Mutational analysis of a nanobody designed against a Flavobacteriaceae endonuclease

Target, an endonuclease from Flavobacteriaceae: MKKSHVYFMTNKNNTVIYIGVTANLLKRVYEHKTKKYKSAFTSKYNCDKLVYFEEYSDITQAITREKQLKAGNRKKRKV

Starting nanobody, numbered sequentially along the chain: QVQLQESGGGLVQPGGSLRLSCIASGRTFSIFEIGWFRQVPGKERTFVSGINWSGGSTYYVNSVKGRFTISRDRAKNTVYLQMNSLKPEDTAVYYCAALTVRDRSIYWGQGTQVTVSS

All structures and effects on binding described here are computed predictions, not laboratory measurements.

Trial 1. T58N with L99F ranks worse than the starting design, which remains the template. Nanobody Leu99, in CDR3, rests against the target's helical Leu25 and Leu26, whereas Thr58 in CDR2 only grazes target Lys2. The variant cannot be placed with confidence. A rigid phenyl ring may fit poorly against the two leucines, but the mutations are not tested separately.

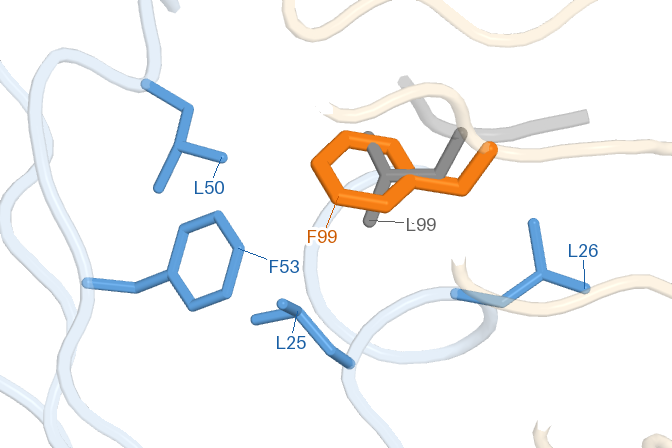
L99F near Leu25, Leu26, Leu50 and Phe53, with the old side chain in gray, the new one in orange and target residues in blue. These views use one predicted model apiece and draw its polar contacts as dashes; the discussion ignores those that don't recur across predictions.

Trial 2. The pair L99M and I106F is predicted to weaken binding and is not kept. In the template, Leu99 and Ile106 of CDR3 together cover target Leu25, Leu26, Val29 and Tyr30. No reliable pose emerges for the variant. Both replacements are hydrophobic, which suggests that this helix selects for shape as well as nonpolar character.

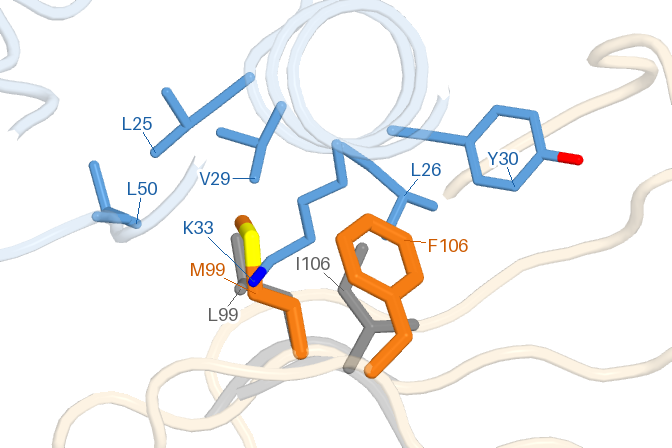
I106F and L99M beside target Leu25, Leu26, Val29 and Tyr30.

Trial 3. F32L together with S57Y is predicted to be neutral, leaving the template unchanged. In CDR1, Phe32 contacts target His5, Leu25 and Phe53, of which the smaller leucine retains only Phe53. In CDR2, Ser57 just brushes target Met1, while tyrosine lies against Met1 and Lys3. Nanobody Phe47 also gains contact with target Asn24, and nanobody Glu33 stops packing against Leu26. These gains and losses may cancel, or may matter little.

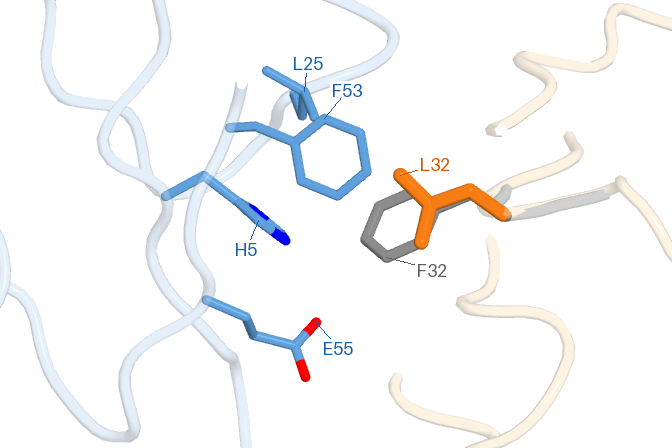
F32L with target His5, Leu25, Phe53 and Glu55.

Trial 4. Combining F32Y and G55D leaves the ranking about the same, and neither is retained. Tyr32 preserves the phenylalanine's contacts and adds hydrogen bonds to target His5 and Glu55. In CDR2, where Gly55 has no persistent contact, aspartate forms a salt bridge with target Lys3. Nanobody Phe47 also reaches Asn24, and Ser57 bonds to the Met1 backbone. The new polar interactions bring no evident advantage, perhaps because they only replace interactions with water.

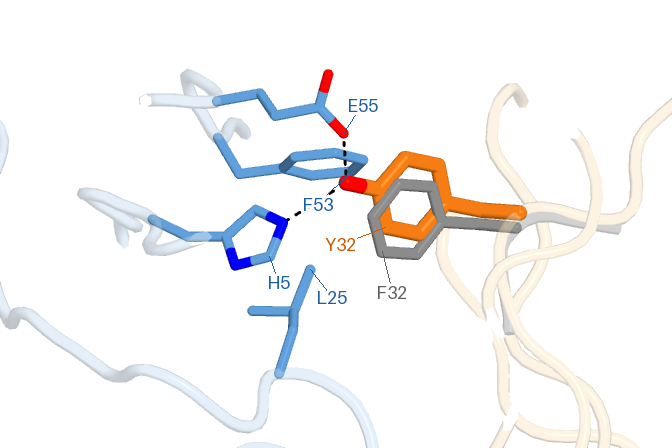
F32Y among target His5, Leu25, Phe53 and Glu55.

Trial 5. F32D plus T100V is predicted to be strongly deleterious and is discarded. The first mutation replaces the ring lying on target His5, Leu25 and Phe53 with a short carboxylate. The second removes a hydroxyl from a CDR3 residue with no lasting target contact, although such a residue can still shape its loop. Without a dependable pose, the loss cannot be assigned to either mutation.

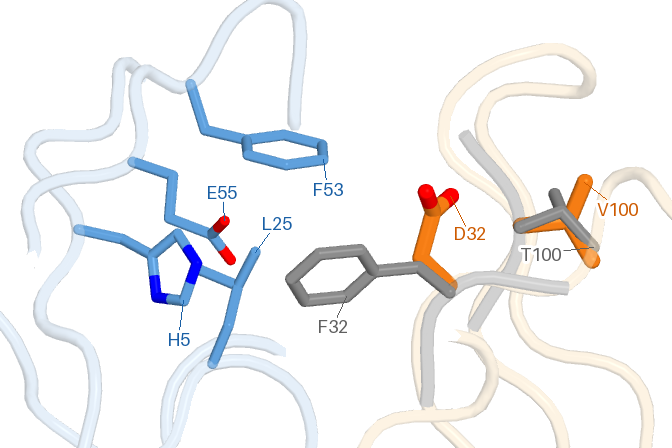
F32D and T100V superposed on the template's pose, with target His5, Leu25, Phe53 and Glu55.

Trial 6. The CDR3 double mutant R104I, I106T is inferior by the score, so the template stands. Arg104 lies along target strand residues Leu50, Val51 and Phe53 and hydrogen-bonds to the Val51 backbone, which an isoleucine side chain cannot do. Threonine puts a smaller, more polar group where Ile106 meets Leu26, Val29 and Tyr30. Either change could explain why the variant has no well-defined pose.

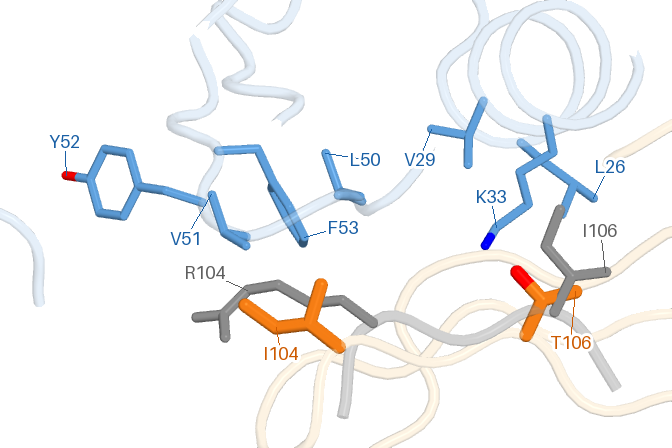
R104I and I106T near target Leu26, Val29, Leu50, Val51 and Phe53.

Trial 7. F29S and V101I are together predicted to be tolerated, with no gain, and are not adopted. CDR1 position 29 makes no consistent target contact as either phenylalanine or serine. In CDR3, Val101 touches target Phe53, and isoleucine loses this contact, which therefore seems dispensable in this template.

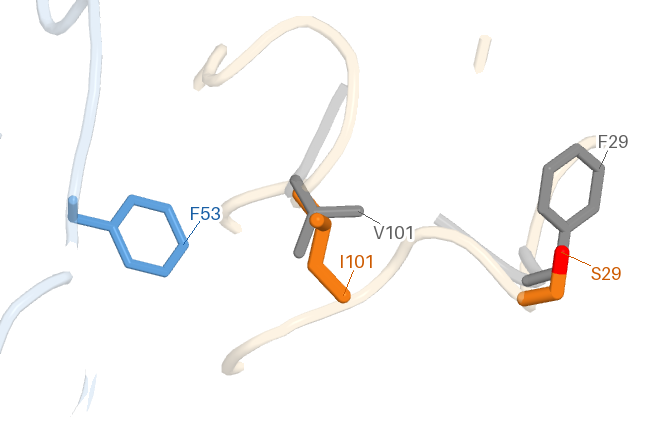
V101I and F29S, shown with target Phe53.

Trial 8. With E33H and Y59V, the design ranks far worse and is dropped. Glu33 in CDR1 packs against target Leu26 and hydrogen-bonds to its backbone, and Tyr59 in CDR2 contacts target Lys2 and Asn24. Histidine may be a poor substitute for a carboxylate that accepts a backbone hydrogen bond, and valine may be too short to reach the loops. The variant's pose is too uncertain to check either idea.

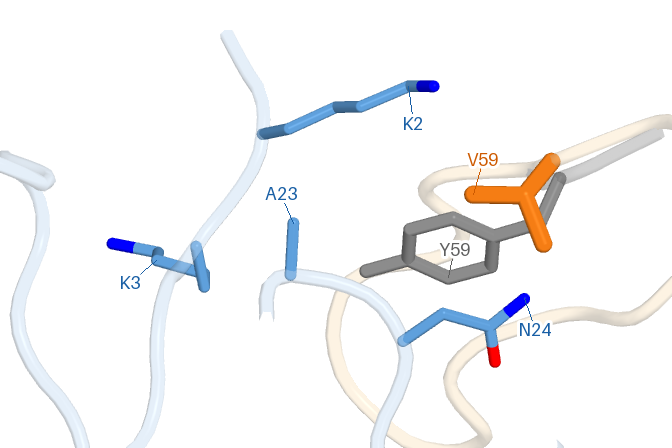
Y59V superposed on the template's pose, near target Lys2, Lys3, Ala23 and Asn24.

Trial 9. Y59H accompanied by I106V is predicted to be damaging and is not carried forward. His59 gives up target Lys2 but contacts Ala23 and Asn24 and bonds to the Ala23 backbone, while nanobody Phe47 picks up Asn24. Val106, one carbon smaller than isoleucine, keeps Leu26 but loses Val29 and Tyr30. Reduced coverage of the helix is a plausible cause, though the histidine may contribute.

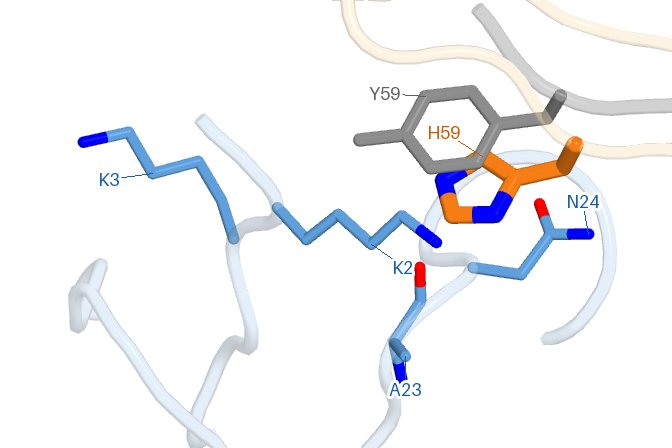
Y59H beside target Lys2, Lys3, Ala23 and Asn24.

Trial 10. Introducing Y59W and L99K is predicted to weaken binding greatly, and the template is retained. Tryptophan adds bulk where Tyr59 meets target Lys2 and Asn24, and lysine brings a charge to the site facing Leu25 and Leu26. The model finds no convincing pose. Burying a charge against leucines would be costly, but the tryptophan's share is unknown.

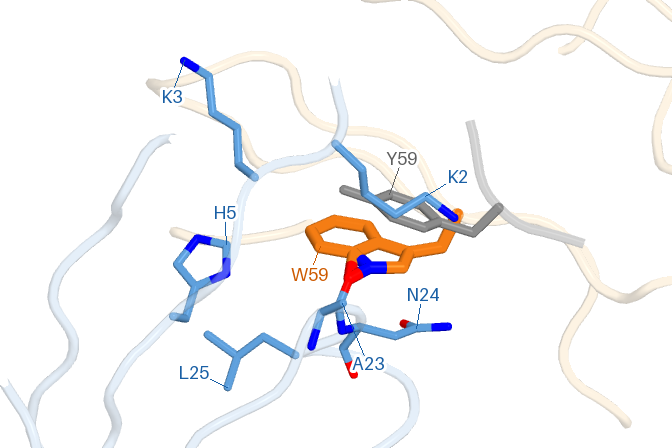
Y59W with target Lys2, Lys3, His5, Ala23, Asn24 and Leu25.

Trial 11. F32L paired with A97D is far inferior by the score and is rejected. Ala97, at the base of CDR3, lightly touches target Leu26, and the variant has no trustworthy pose. Because F32L is tolerated alongside S57Y in trial 3, suspicion falls mainly on Asp97, which would add bulk and charge beside a hydrophobic side chain.

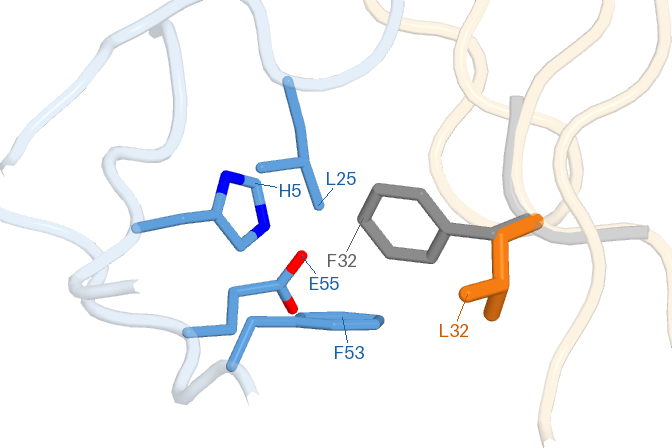
F32L superposed on the template's pose, with target His5, Leu25, Phe53 and Glu55.

Trial 12. E33D alone is predicted to be neutral, and the template does not change. The shorter acid preserves both the packing against target Leu26 and the hydrogen bond to its backbone. Nanobody Arg104 gains a bond to the Leu50 backbone without evident benefit. Either carboxylate apparently serves at position 33.

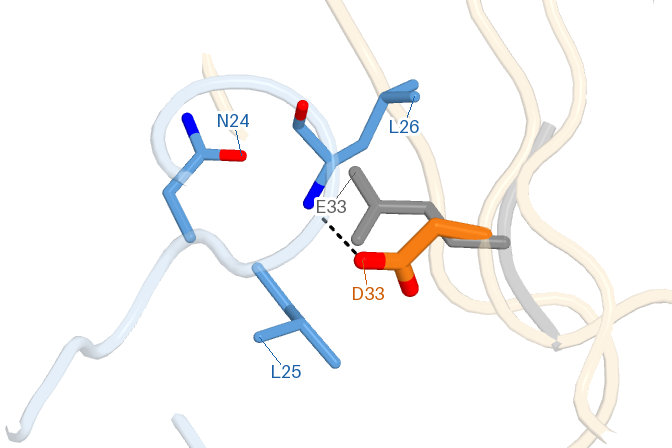
E33D next to target Asn24, Leu25 and Leu26.

Trial 13. N52L with R104H is predicted to strengthen binding, and this variant becomes the template. In CDR2, Asn52 has no stable contact, whereas leucine rests against target Lys3. His104 trades arginine's Phe53 contact and Val51 backbone bond for packing along Lys49, Leu50 and Val51 and a bond to the Leu50 backbone. Its own backbone bonds to target Lys33. Elsewhere, nanobody Phe47 meets Asn24, and Ser57 and Tyr59 bond to the backbones of Met1 and Lys3, respectively. A closer fit at both the strand and the N-terminus may account for the gain, and neither mutation can be credited alone.

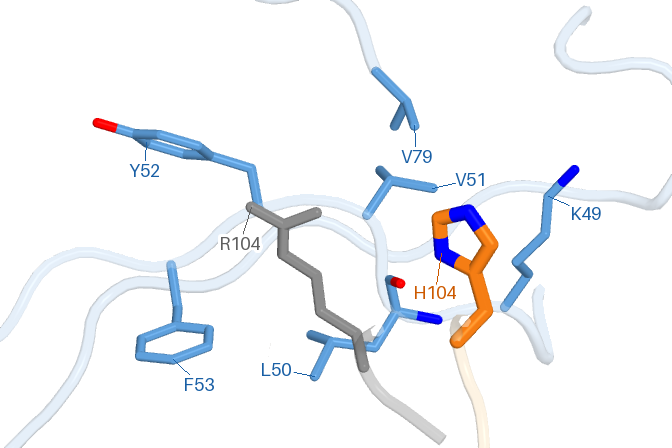
R104H along target Lys49, Leu50, Val51, Tyr52 and Phe53.

Trial 14. The single mutation S105E ranks about level with the template and is not kept. This CDR3 position only skims target Lys33, as either serine or glutamate. No salt bridge appears, so placing an opposite charge nearby is apparently not enough.

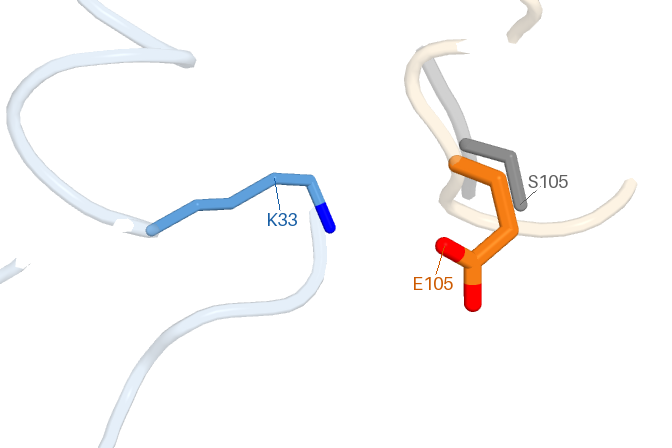
S105E near target Lys33.

Trial 15. E33D combined with Y59R is superior by the score, and both enter the template. Asp33 maintains the interactions with target Leu26. Arg59 gives up tyrosine's contacts with Lys2, Ala23 and the Lys3 backbone, but still packs against Asn24 and now hydrogen-bonds to it. A potentially repulsive approach of nanobody Lys65 to target Lys2 also disappears. Since E33D is neutral in trial 12, arginine is the likelier source of the gain, although that comparison uses an earlier template.

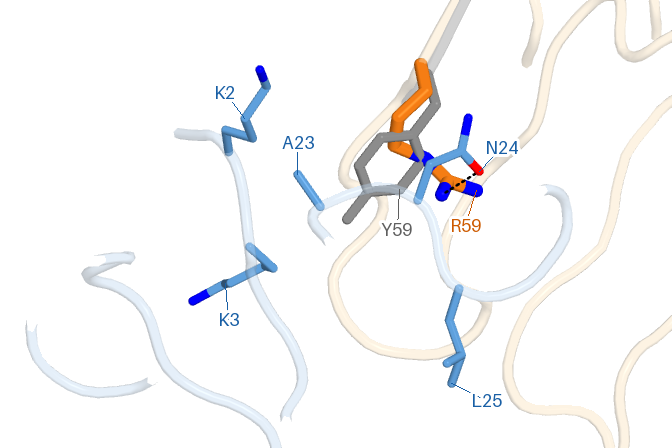
Y59R with target Lys2, Lys3, Ala23, Asn24 and Leu25.

Trial 16. G35L and L99R together are predicted to be severely damaging, so the template from trial 15 stays. Leu99 here contacts target Leu25, Leu26, Val29 and Leu50, a nonpolar setting ill suited to arginine. Gly35 in CDR1 sits at the edge of contact with Leu26, where a leucine side chain may find no room. No pose is predicted with confidence, and crowding, buried charge or both could be responsible.

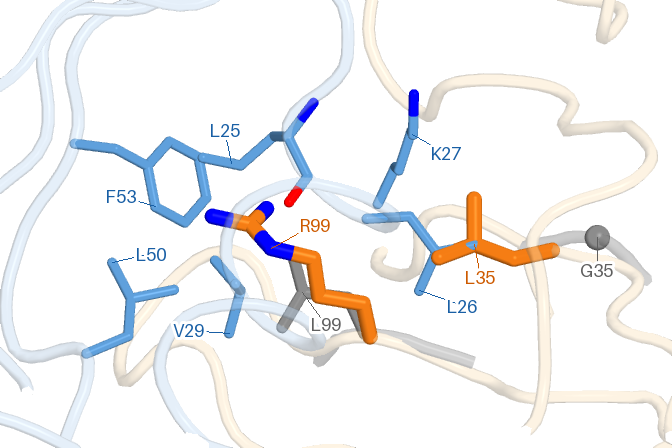
L99R and G35L superposed on the template's pose, near target Leu25, Leu26, Val29 and Leu50.

Trial 17. On its own, F32D is predicted to be beneficial, and it joins the template. Asp32 keeps contact with target Phe53 but not with His5 or Leu25. Nanobody Val101 gains Leu50 and Val51, while His104 ceases to pack against Leu50. The smaller residue may let CDR3 settle differently on the strand, though the contacts do not fully explain the gain. The contrast with trial 5 could reflect the absence of T100V or the mutations acquired since.

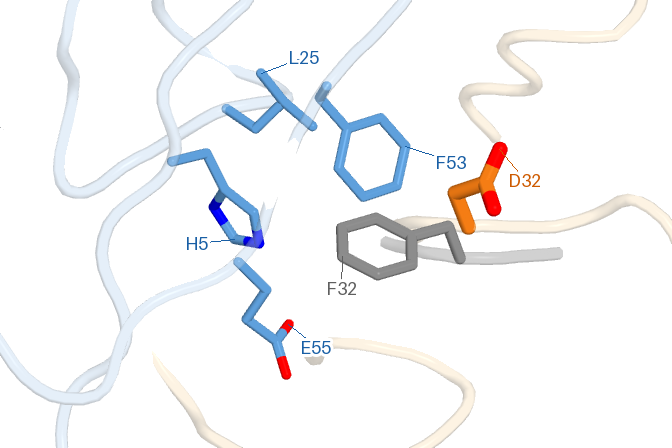
F32D facing target His5, Leu25, Phe53 and Glu55.

Trial 18. S57E with V101L is predicted to have little effect on binding, and the template is unaltered. Glu57 exchanges serine's bond to the target Met1 backbone for packing against Lys2 and Lys3, without forming a salt bridge. Leu101 covers the same stretch as valine, Leu50 through Phe53, so its extra carbon seems to add little.

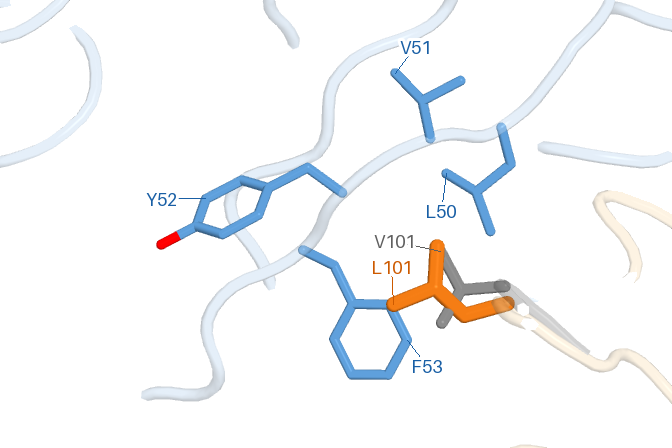
V101L against target Leu50, Val51, Tyr52 and Phe53.

The best design overall is that of trial 17, carrying F32D, E33D, N52L, Y59R and R104H. It ranks far better than the starting nanobody, and its interface is predicted with confidence.

Final sequence: QVQLQESGGGLVQPGGSLRLSCIASGRTFSIDDIGWFRQVPGKERTFVSGILWSGGSTRYVNSVKGRFTISRDRAKNTVYLQMNSLKPEDTAVYYCAALTVRDHSIYWGQGTQVTVSS

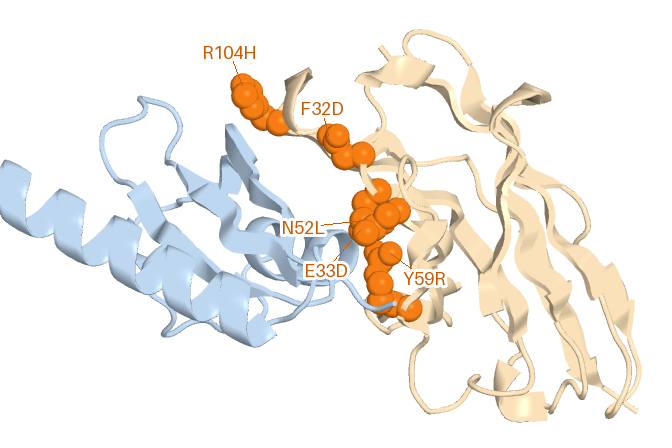
The final complex, with the target in pale blue, the nanobody in pale orange and side chains that differ from the start as orange spheres.

The predictions favor a binder that covers the target's helix at Leu25, Leu26, Val29 and Tyr30 with well-fitted nonpolar side chains. Leu99 and Ile106 supply these, supported by framework Phe37, Arg45 and Trp108, with Phe47 alongside on Asn24 and Lys27. Every variant altering position 99 or 106 ranks lower, although each carries a second mutation. An acid at position 33, either glutamate or aspartate, provides the hydrogen bond to the Leu26 backbone.

Along the target strand from Lys49 to Phe53, the predictions favor valine or leucine at 101 and histidine at 104, which combines packing with a bond to the target backbone. Position 32 needs no aromatic ring, and aspartate is preferred to phenylalanine in the optimized background. Toward the target's N-terminus and loops, the favored residues are Leu52 against Lys3 and His5, and Arg59 bonded to Asn24.

The changes to avoid, as inferred from paired mutations, are charge at 97 or 99, added bulk at 35, and reshaping of the side chains at 99 and 106. Acids placed near the target's lysines, at nanobody positions 55, 57 and 105, bring no predicted advantage.